A nanobody on the winged helix domain of an ArnR1-like protein

The target is the ArnR1-like winged helix-turn-helix domain-containing protein from Nitrosopumilales, or one domain of it. Domains of this fold commonly bind DNA. The surface the binder covers is built from several pieces of the chain. Near the start lie the greasy residues F3, V4, F7 and M8, followed by a loop, K10 to Y13. Next to these run a helix carrying A18, Q19, H21, E22, A25 and Y29, a short stretch from K43 to L46, and a long final helix from F85 to L98. The surface is thus largely hydrophobic, with charged and polar points such as K2, E22, D89 and N93 set into it.

Target sequence: MKFVGSFMAKAQYRSKMAQMHEILAIISYEGQYGTNVSNIAHKANLSHHTVIESCKQLVESGLVEQHVDKRNRIFQMTDKGRMFFKEMDRFQNLVCSLNLKY

The binder is a nanobody, a single antibody domain that reaches its target mainly through three loops, CDR1, CDR2 and CDR3. Residues are numbered sequentially along each chain as shown.

Starting binder sequence: QVQLVESGGGLVQAGGSLRLSCTASGYIAGIVIMAWYRQAPGKERELVAAINAVGSTEYADSVKGRFTISRDNTKNTVSLQMDSLKPEDTAVYYCNAIRKFLYRQTIENFWGQGTQVTVSS

In the starting model, CDR1 and CDR2 lie against the first residues and the final helix of the target, while CDR3 reaches across to E22 and the loop at Y13. Every structure here, and every gain, loss or neutral effect, is a computed estimate and not a measurement; whether any of these designs really binds is unknown. Each round changes the parent sequence, meaning the best design so far, and a mutation is carried forward only if the result ranks above that parent.

Round 1 combines V54A in CDR2 with T106N in CDR3. In the parent sequence, V54 lies against L94, S97 and L98 of the target's final helix, whereas T106 has no steady contact with the target. The pair is predicted to improve binding, and both mutations are carried forward. A54 keeps only the contact with target L98, and N106 still touches nothing steadily. Elsewhere, binder Y103 gives up target R14 and its hydrogen bond to Q19, and forms one to E22 instead. The lost contacts at position 54 do not explain the gain, and the credit cannot be divided between the two mutations.

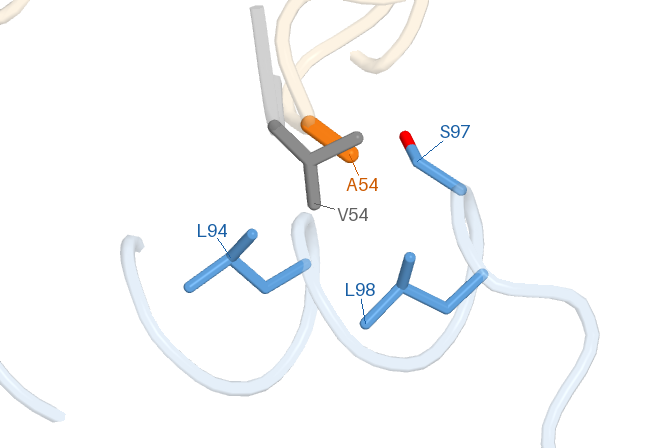
Close-up of V54A with target residues L94, S97 and L98; the old side chain is gray, the new one orange and the target's residues blue. The close-ups each come from a single predicted structure, whose polar contacts are dashed; some don't hold up in repeat predictions, and the text doesn't count them.

Round 2 makes the mutation G30A in CDR1. G30 has no side chain, but its backbone forms a hydrogen bond to target D89. The change is predicted to improve binding, so A30 joins the parent sequence. The hydrogen bond to D89 remains, while neighbouring A29 loses its contact with target A25. Alanine is less flexible than glycine, so a steadier loop is one possible reason; the contacts themselves show no gain.

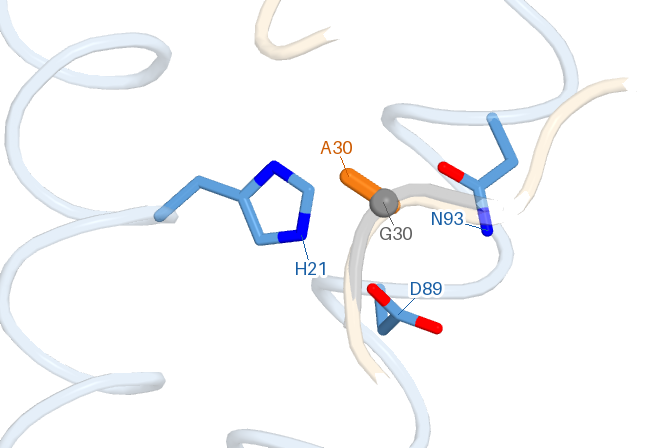
Close-up of G30A with target residues H21, D89 and N93.

Round 3 returns to CDR2 with A54Y. In the parent sequence, A54 is a small residue resting against target L98. Putting tyrosine here is predicted to impair binding by a large margin, and A54 stays. The new ring touches target L94 instead of L98, and binder L102 picks up a contact with Q92. The likely difficulty is size: a bulky aromatic ring may not fit where alanine sat comfortably.

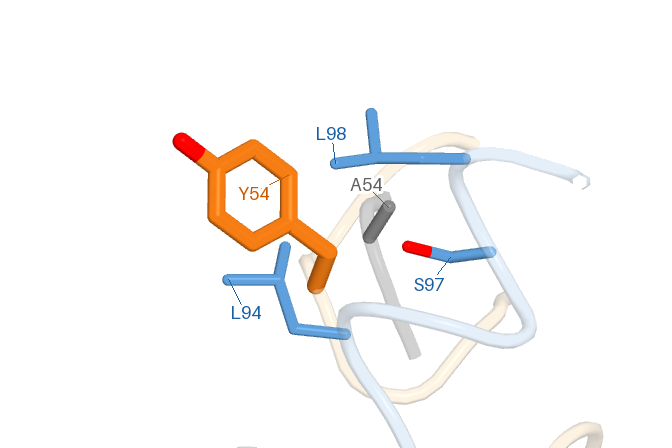
Close-up of A54Y with target residues L94, S97 and L98.

Round 4 swaps one greasy residue for another of the same size, I31L in CDR1. I31 makes only slight contact with target N93. Even so, the mutation is predicted to impair binding severely, and the parent sequence is kept. L31 gains a backbone hydrogen bond to N93, but the damage shows up in CDR3: F101 loses target A25, and Y103 loses Q19 and its hydrogen bond to the backbone of A44. Leucine branches at a different point from isoleucine, so the loop may pack differently, though the contacts do not prove this.

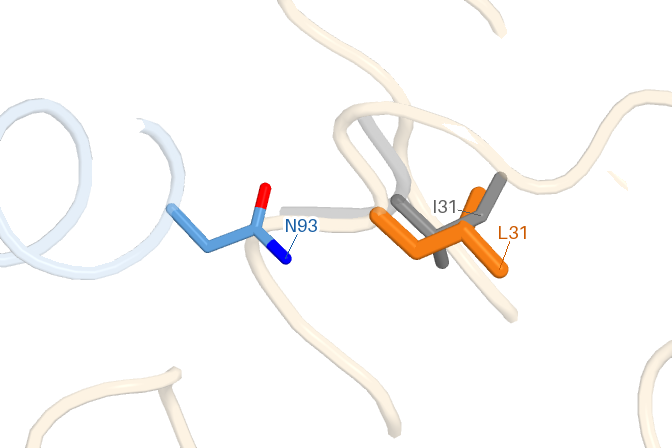
Close-up of I31L with target residue N93.

Round 5 pairs V32H in CDR1 with N52Q in CDR2. V32 sits against target F7, N93 and C96; N52 touches F3 and S97. Together they are predicted to impair binding badly, and neither is kept. H32 now meets C96 and S97, having left F7, and Q52 retains S97 but not F3. Binder A53 also loses its backbone hydrogen bond to S97. Histidine is more polar than valine and probably suits the greasy surface around F7 less well, but the share owed to each mutation is unknown.

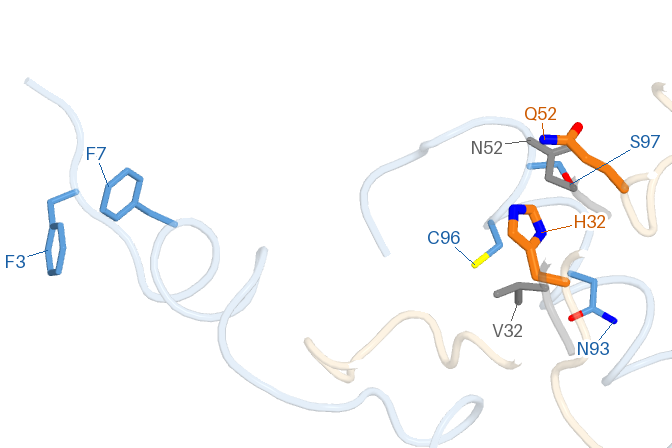
Close-up of V32H and N52Q with target residues F3, F7, N93, C96 and S97.

Round 6 tests E58S in CDR2. E58 lies against target K2 and F3, and its side chain forms a hydrogen bond to the backbone of F3. The prediction is that serine impairs binding, and E58 is retained. The whole binder shifts on the target: S58 now touches target Y102, and binder residues I33, A50 and N52 all lose F3. Serine is shorter than glutamate and carries no negative charge to complement K2, which may be why this edge lets go.

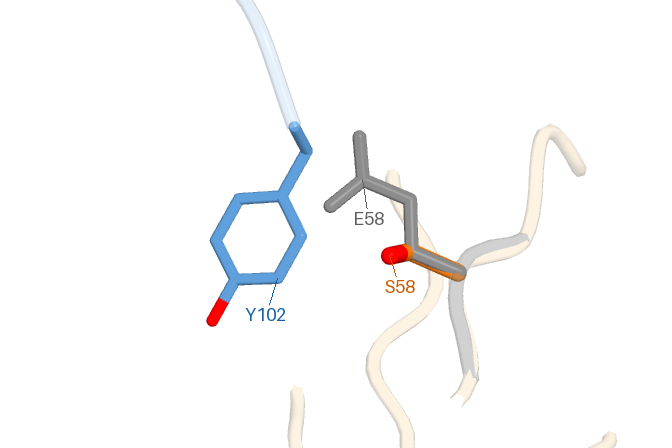
Close-up of E58S, with the old binder laid onto the new pose, and target residue Y102.

Round 7 moves to CDR3 with F101N. The ring of F101 is set among H21, E22 and A25 on the target helix. Asparagine is predicted to impair binding by a wide margin, so F101 remains in the parent sequence. N101 makes a hydrogen bond to E22 but no longer touches H21 or A25, while Y103 loses its own hydrogen bond to E22. One polar contact probably does not repay the loss of a large hydrophobic ring.

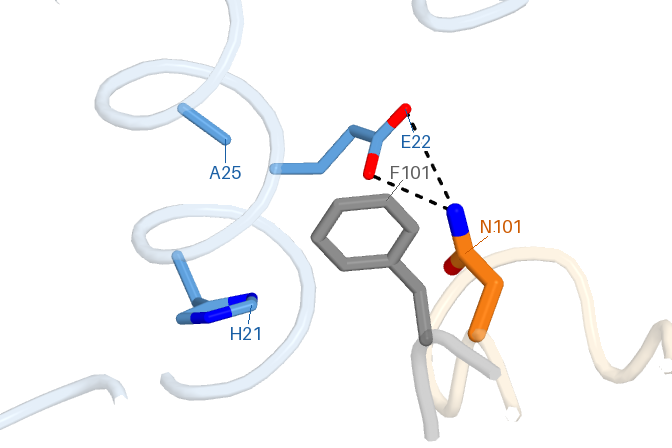
Close-up of F101N with target residues H21, E22 and A25.

Round 8 tries A29R in CDR1. A29 is small and makes light contact with target A25, F85 and D89. This mutation is predicted to impair binding strongly and is dropped. The model cannot place R29 reliably, so there are no new contacts to interpret. Arginine is much longer than alanine and charged, and the space beside A25 and F85 may have no room for it, even with the acidic D89 close by.

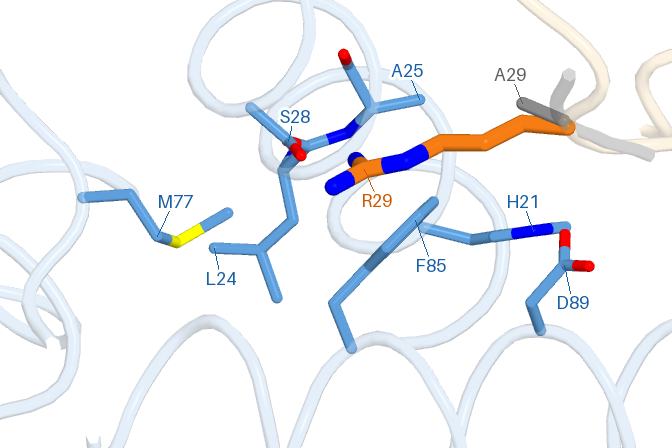
Close-up of A29R, with the variant laid onto the earlier design's pose, and target residues H21, L24, A25, S28, M77, F85 and D89.

Round 9 makes Y103H in CDR3. Y103 lies against target A18, Q19, E22 and L46, with side-chain hydrogen bonds to E22 and to the backbone of A44. Histidine here is predicted to improve binding, and H103 enters the parent sequence. It keeps all four neighbours and the hydrogen bond to E22, gives up the one to A44, and gains a backbone hydrogen bond to Q12. Binder Q105 now touches Q12 as well. The smaller ring may let the loop settle closer to this part of the target.

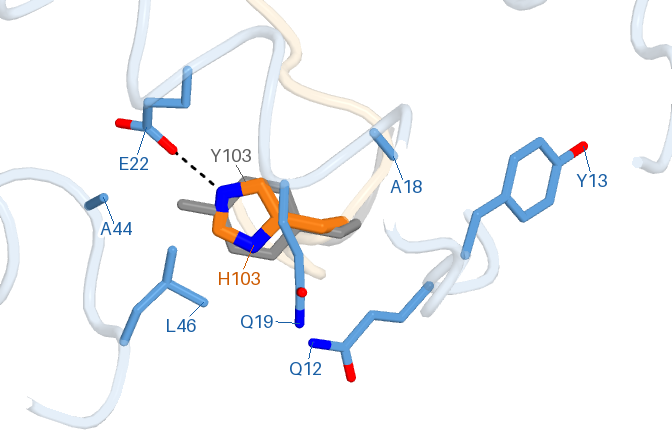
Close-up of Y103H with target residues Q12, Y13, A18, Q19, E22, A44 and L46.

Round 10 places a charge in CDR2 with S56E. S56 only grazes target F3. The substitution is predicted to leave binding about the same, so the parent sequence stands. E56 makes light contact with F3, S97 and L98. A longer side chain at the edge of the interface adds reach, but these greasy or neutral neighbours offer its charge no obvious partner.

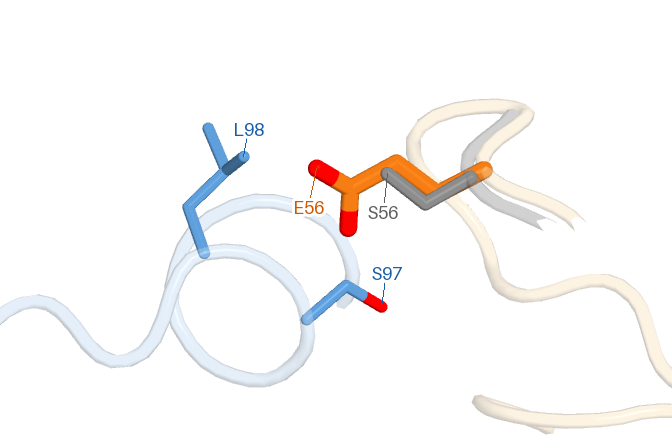
Close-up of S56E with target residues S97 and L98.

Round 11 is A54V, which restores the valine of the starting design within the current parent sequence. A54 rests on target L98. The exchange is predicted to be neutral, and alanine stays. V54 recovers contacts with L94 and S97 while keeping L98, yet these bring no predicted advantage. Both side chains are small and hydrophobic, which fits their similar standing.

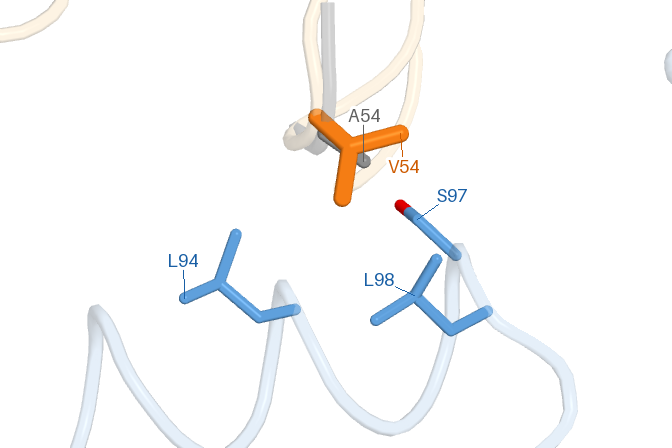
Close-up of A54V with target residues L94, S97 and L98.

Round 12 shortens a CDR3 side chain with Q105N. Q105 touches target Q12. Binding is predicted to be essentially unaffected, and the mutation is not adopted. N105 still touches Q12, although binder I107 loses target F7. Asparagine carries the same amide group as glutamine on a shorter chain, so a similar result is reasonable.

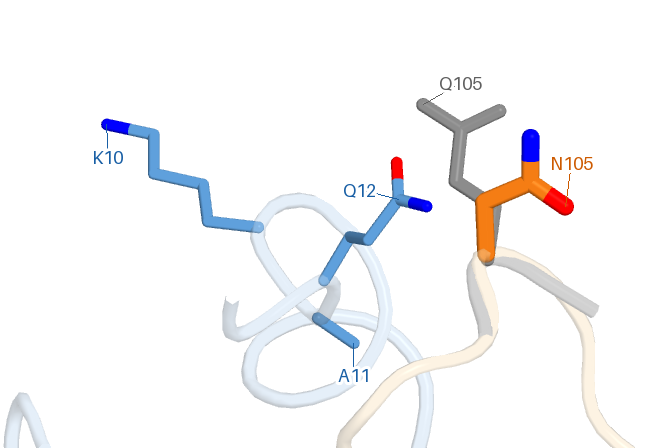
Close-up of Q105N with target residues K10, A11 and Q12.

Round 13 comes back to position 101 with F101L. F101 holds its place among target H21, E22 and A25. Leucine is predicted to impair binding severely, and the parent sequence is unchanged. L101 touches E22 alone, and H103 loses L46 while gaining a hydrogen bond to the backbone of A18. Leucine is hydrophobic but smaller than phenylalanine and not aromatic, so greasiness alone seems not to be enough here.

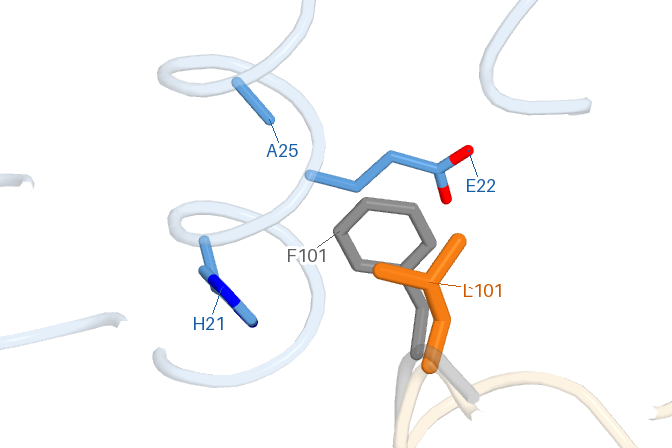
Close-up of F101L with target residues H21, E22 and A25.

Round 14 changes two CDR3 residues, L102S and R104Q. L102 lies against target Y13, V95 and C96 and shares a backbone-to-backbone hydrogen bond with Y13. R104 forms a salt bridge with E22, a hydrogen bond to the backbone of K43 and a contact with A44. The double mutant is predicted to impair binding drastically, and it is set aside. Neither new residue can be placed reliably. Serine removes a hydrophobic side chain and glutamine removes a positive charge; either loss could matter, and this round cannot separate them.

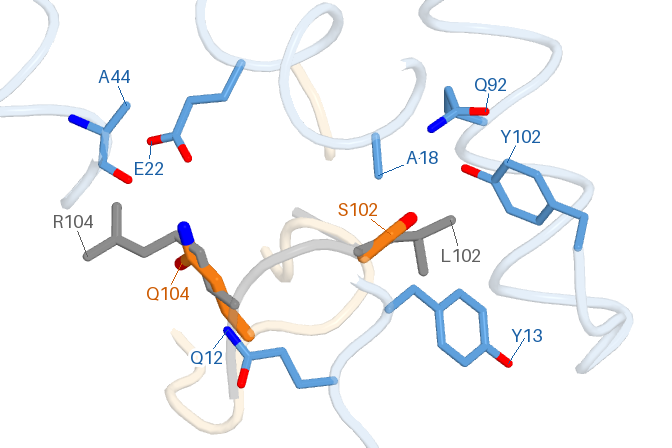
Close-up of L102S and R104Q, with the variant laid onto the earlier design's pose, and target residues Q12, Y13, A18, E22, A44, Q92 and Y102.

Round 15 pairs H103R with R104Y. H103 touches target A18, Q19, E22 and L46 and makes hydrogen bonds to Q12 and E22; R104 has the salt bridge to E22 and the contacts at K43 and A44. The combination is predicted to impair binding by a large margin, so both original residues stay. R103 takes over a salt bridge with E22 and a hydrogen bond to the backbone of A44, but Y104 has no steady contact. The binder shifts, and E58 loses target K2 and F3's backbone. Moving the positive charge one position along preserves its attraction to E22, yet apparently not the rest of the fit.

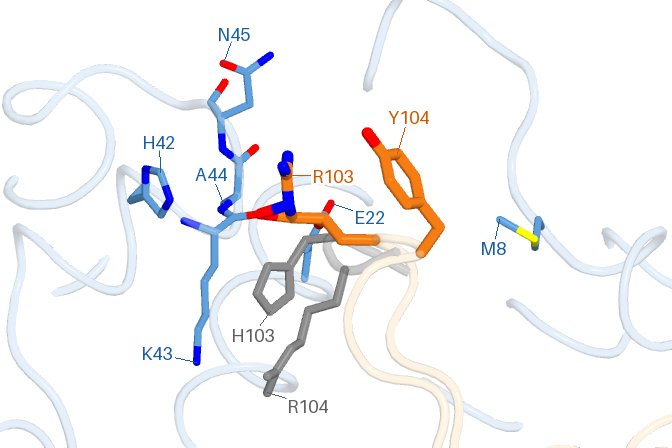
Close-up of H103R and R104Y, with the old binder laid onto the new pose, and target residues M8, E22, H42, K43, A44 and N45.

Round 16 joins I31N in CDR1 to R104K in CDR3. I31 barely reaches target N93, while R104 bonds with E22 and K43 and touches A44. The pair is predicted to impair binding severely and goes no further. Neither N31 nor K104 has a dependable position in the model. Lysine keeps the positive charge, whereas asparagine replaces a hydrophobic side chain with a polar one. Since I31L alone also fares very poorly, position 31 may account for much of the loss, but the effect of R104K remains unknown.

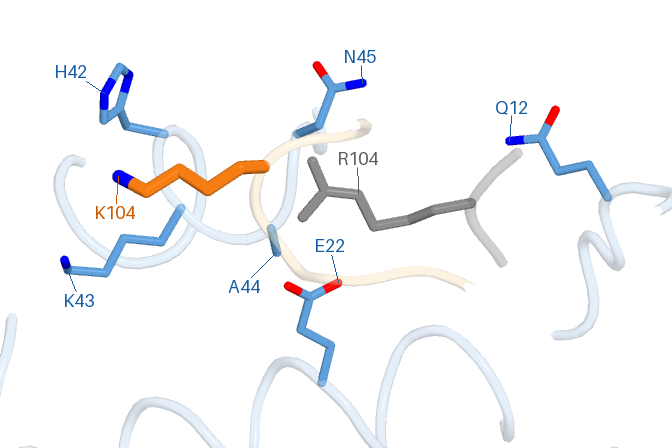
Close-up of R104K, with the variant laid onto the earlier design's pose, and target residues Q12, E22, H42, K43, A44 and N45.

Round 17 tests F101M. The phenylalanine it replaces touches target H21, E22 and A25. Methionine is predicted to impair binding, though less drastically than asparagine or leucine, and F101 is kept. M101 retains only E22, while L102 gains a contact with Q92. Methionine is long and hydrophobic but lacks an aromatic ring, which may be why it cannot hold all three neighbours.

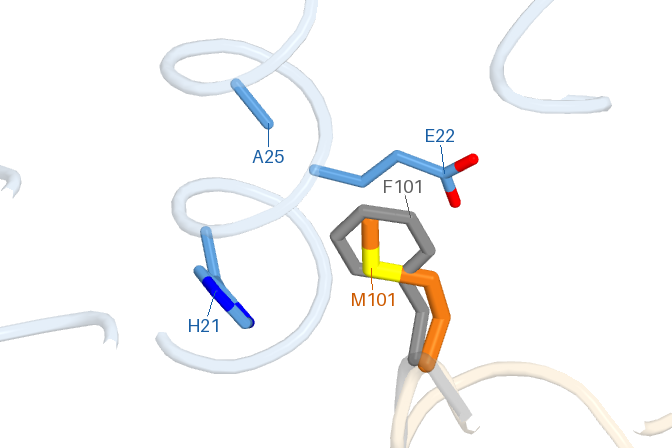
Close-up of F101M with target residues H21, E22 and A25.

Round 18 removes a hydroxyl group with Y59F, at the end of CDR2. Y59 makes no more than a glancing contact with target K2. The mutation is predicted to make little difference to binding, and the parent sequence is retained. F59 has no steady contact with the target. With so little at stake in this spot, the hydroxyl group is probably dispensable.

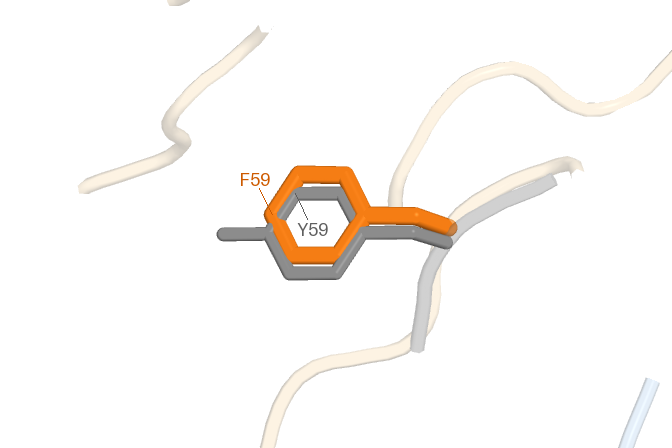
Close-up of Y59F; no target residue is close enough to be drawn.

Round 19 combines A29Y in CDR1 with F101E in CDR3. A29 lightly touches target A25, F85 and D89, and F101 sits among H21, E22 and A25. Together they are predicted to impair binding very strongly, and neither is accepted. The model places neither new side chain with confidence. Glutamate would put a negative charge near the negatively charged E22, a likely source of repulsion, but the part played by A29Y cannot be told apart.

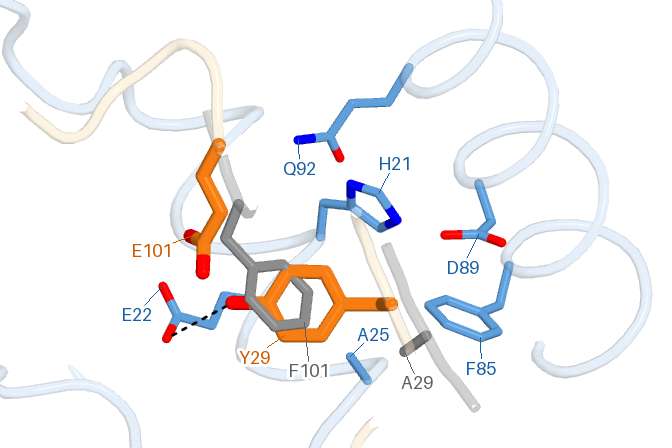
Close-up of A29Y and F101E with target residues H21, E22, A25, F85, D89 and Q92.

The overall best design is therefore the one reached in round 9, which carries V54A, T106N, G30A and Y103H. It is predicted to bind far better than the starting design.

Final binder sequence: QVQLVESGGGLVQAGGSLRLSCTASGYIAAIVIMAWYRQAPGKERELVAAINAAGSTEYADSVKGRFTISRDNTKNTVSLQMDSLKPEDTAVYYCNAIRKFLHRQNIENFWGQGTQVTVSS

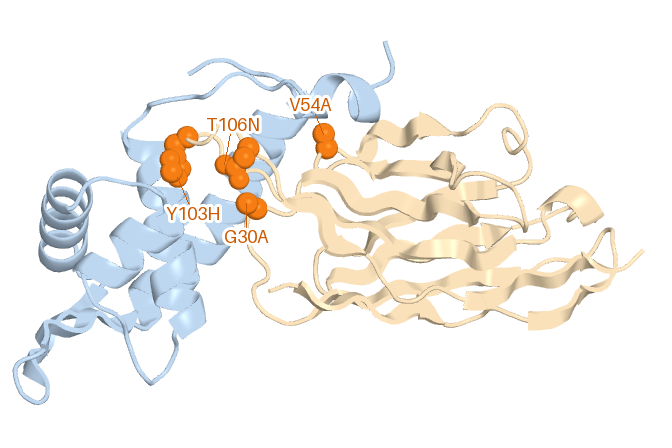
The whole final complex, with the target pale blue, the binder pale orange and the side chains that differ from the start shown as orange spheres.

What the predictions favor on this target is a hydrophobic core with a few well-placed polar contacts. The clearest demand is at binder position 101, where phenylalanine fills the site formed by target H21, E22 and A25; leucine, methionine and asparagine all fall short, and glutamate fails in company with another change. Beside it, position 103 favors histidine, which serves E22 and Q12 together. The model also gives R104 a salt bridge with E22 and L102 a greasy contact with Y13, V95 and C96. Keeping both is prudent, but they were changed only in combinations, so their separate worth is unproven.

In CDR2, position 58 calls for glutamate, whose length and negative charge suit K2 and the backbone of F3. Position 54 wants something small and hydrophobic: alanine and valine do equally well, and tyrosine is far too much. In CDR1, alanine at position 30 is favored over glycine, and isoleucine at 31 should be left alone despite its slight contact. Arginine at 29 is best avoided, and V32 and N52 are safest unchanged, since their joint replacement does badly. Positions 56, 59 and 105 tolerate the changes tried and offer little to gain. Above all, the predictions warn against trading a well-buried hydrophobic side chain for a single new hydrogen bond, and against judging a mutation by its number of contacts alone.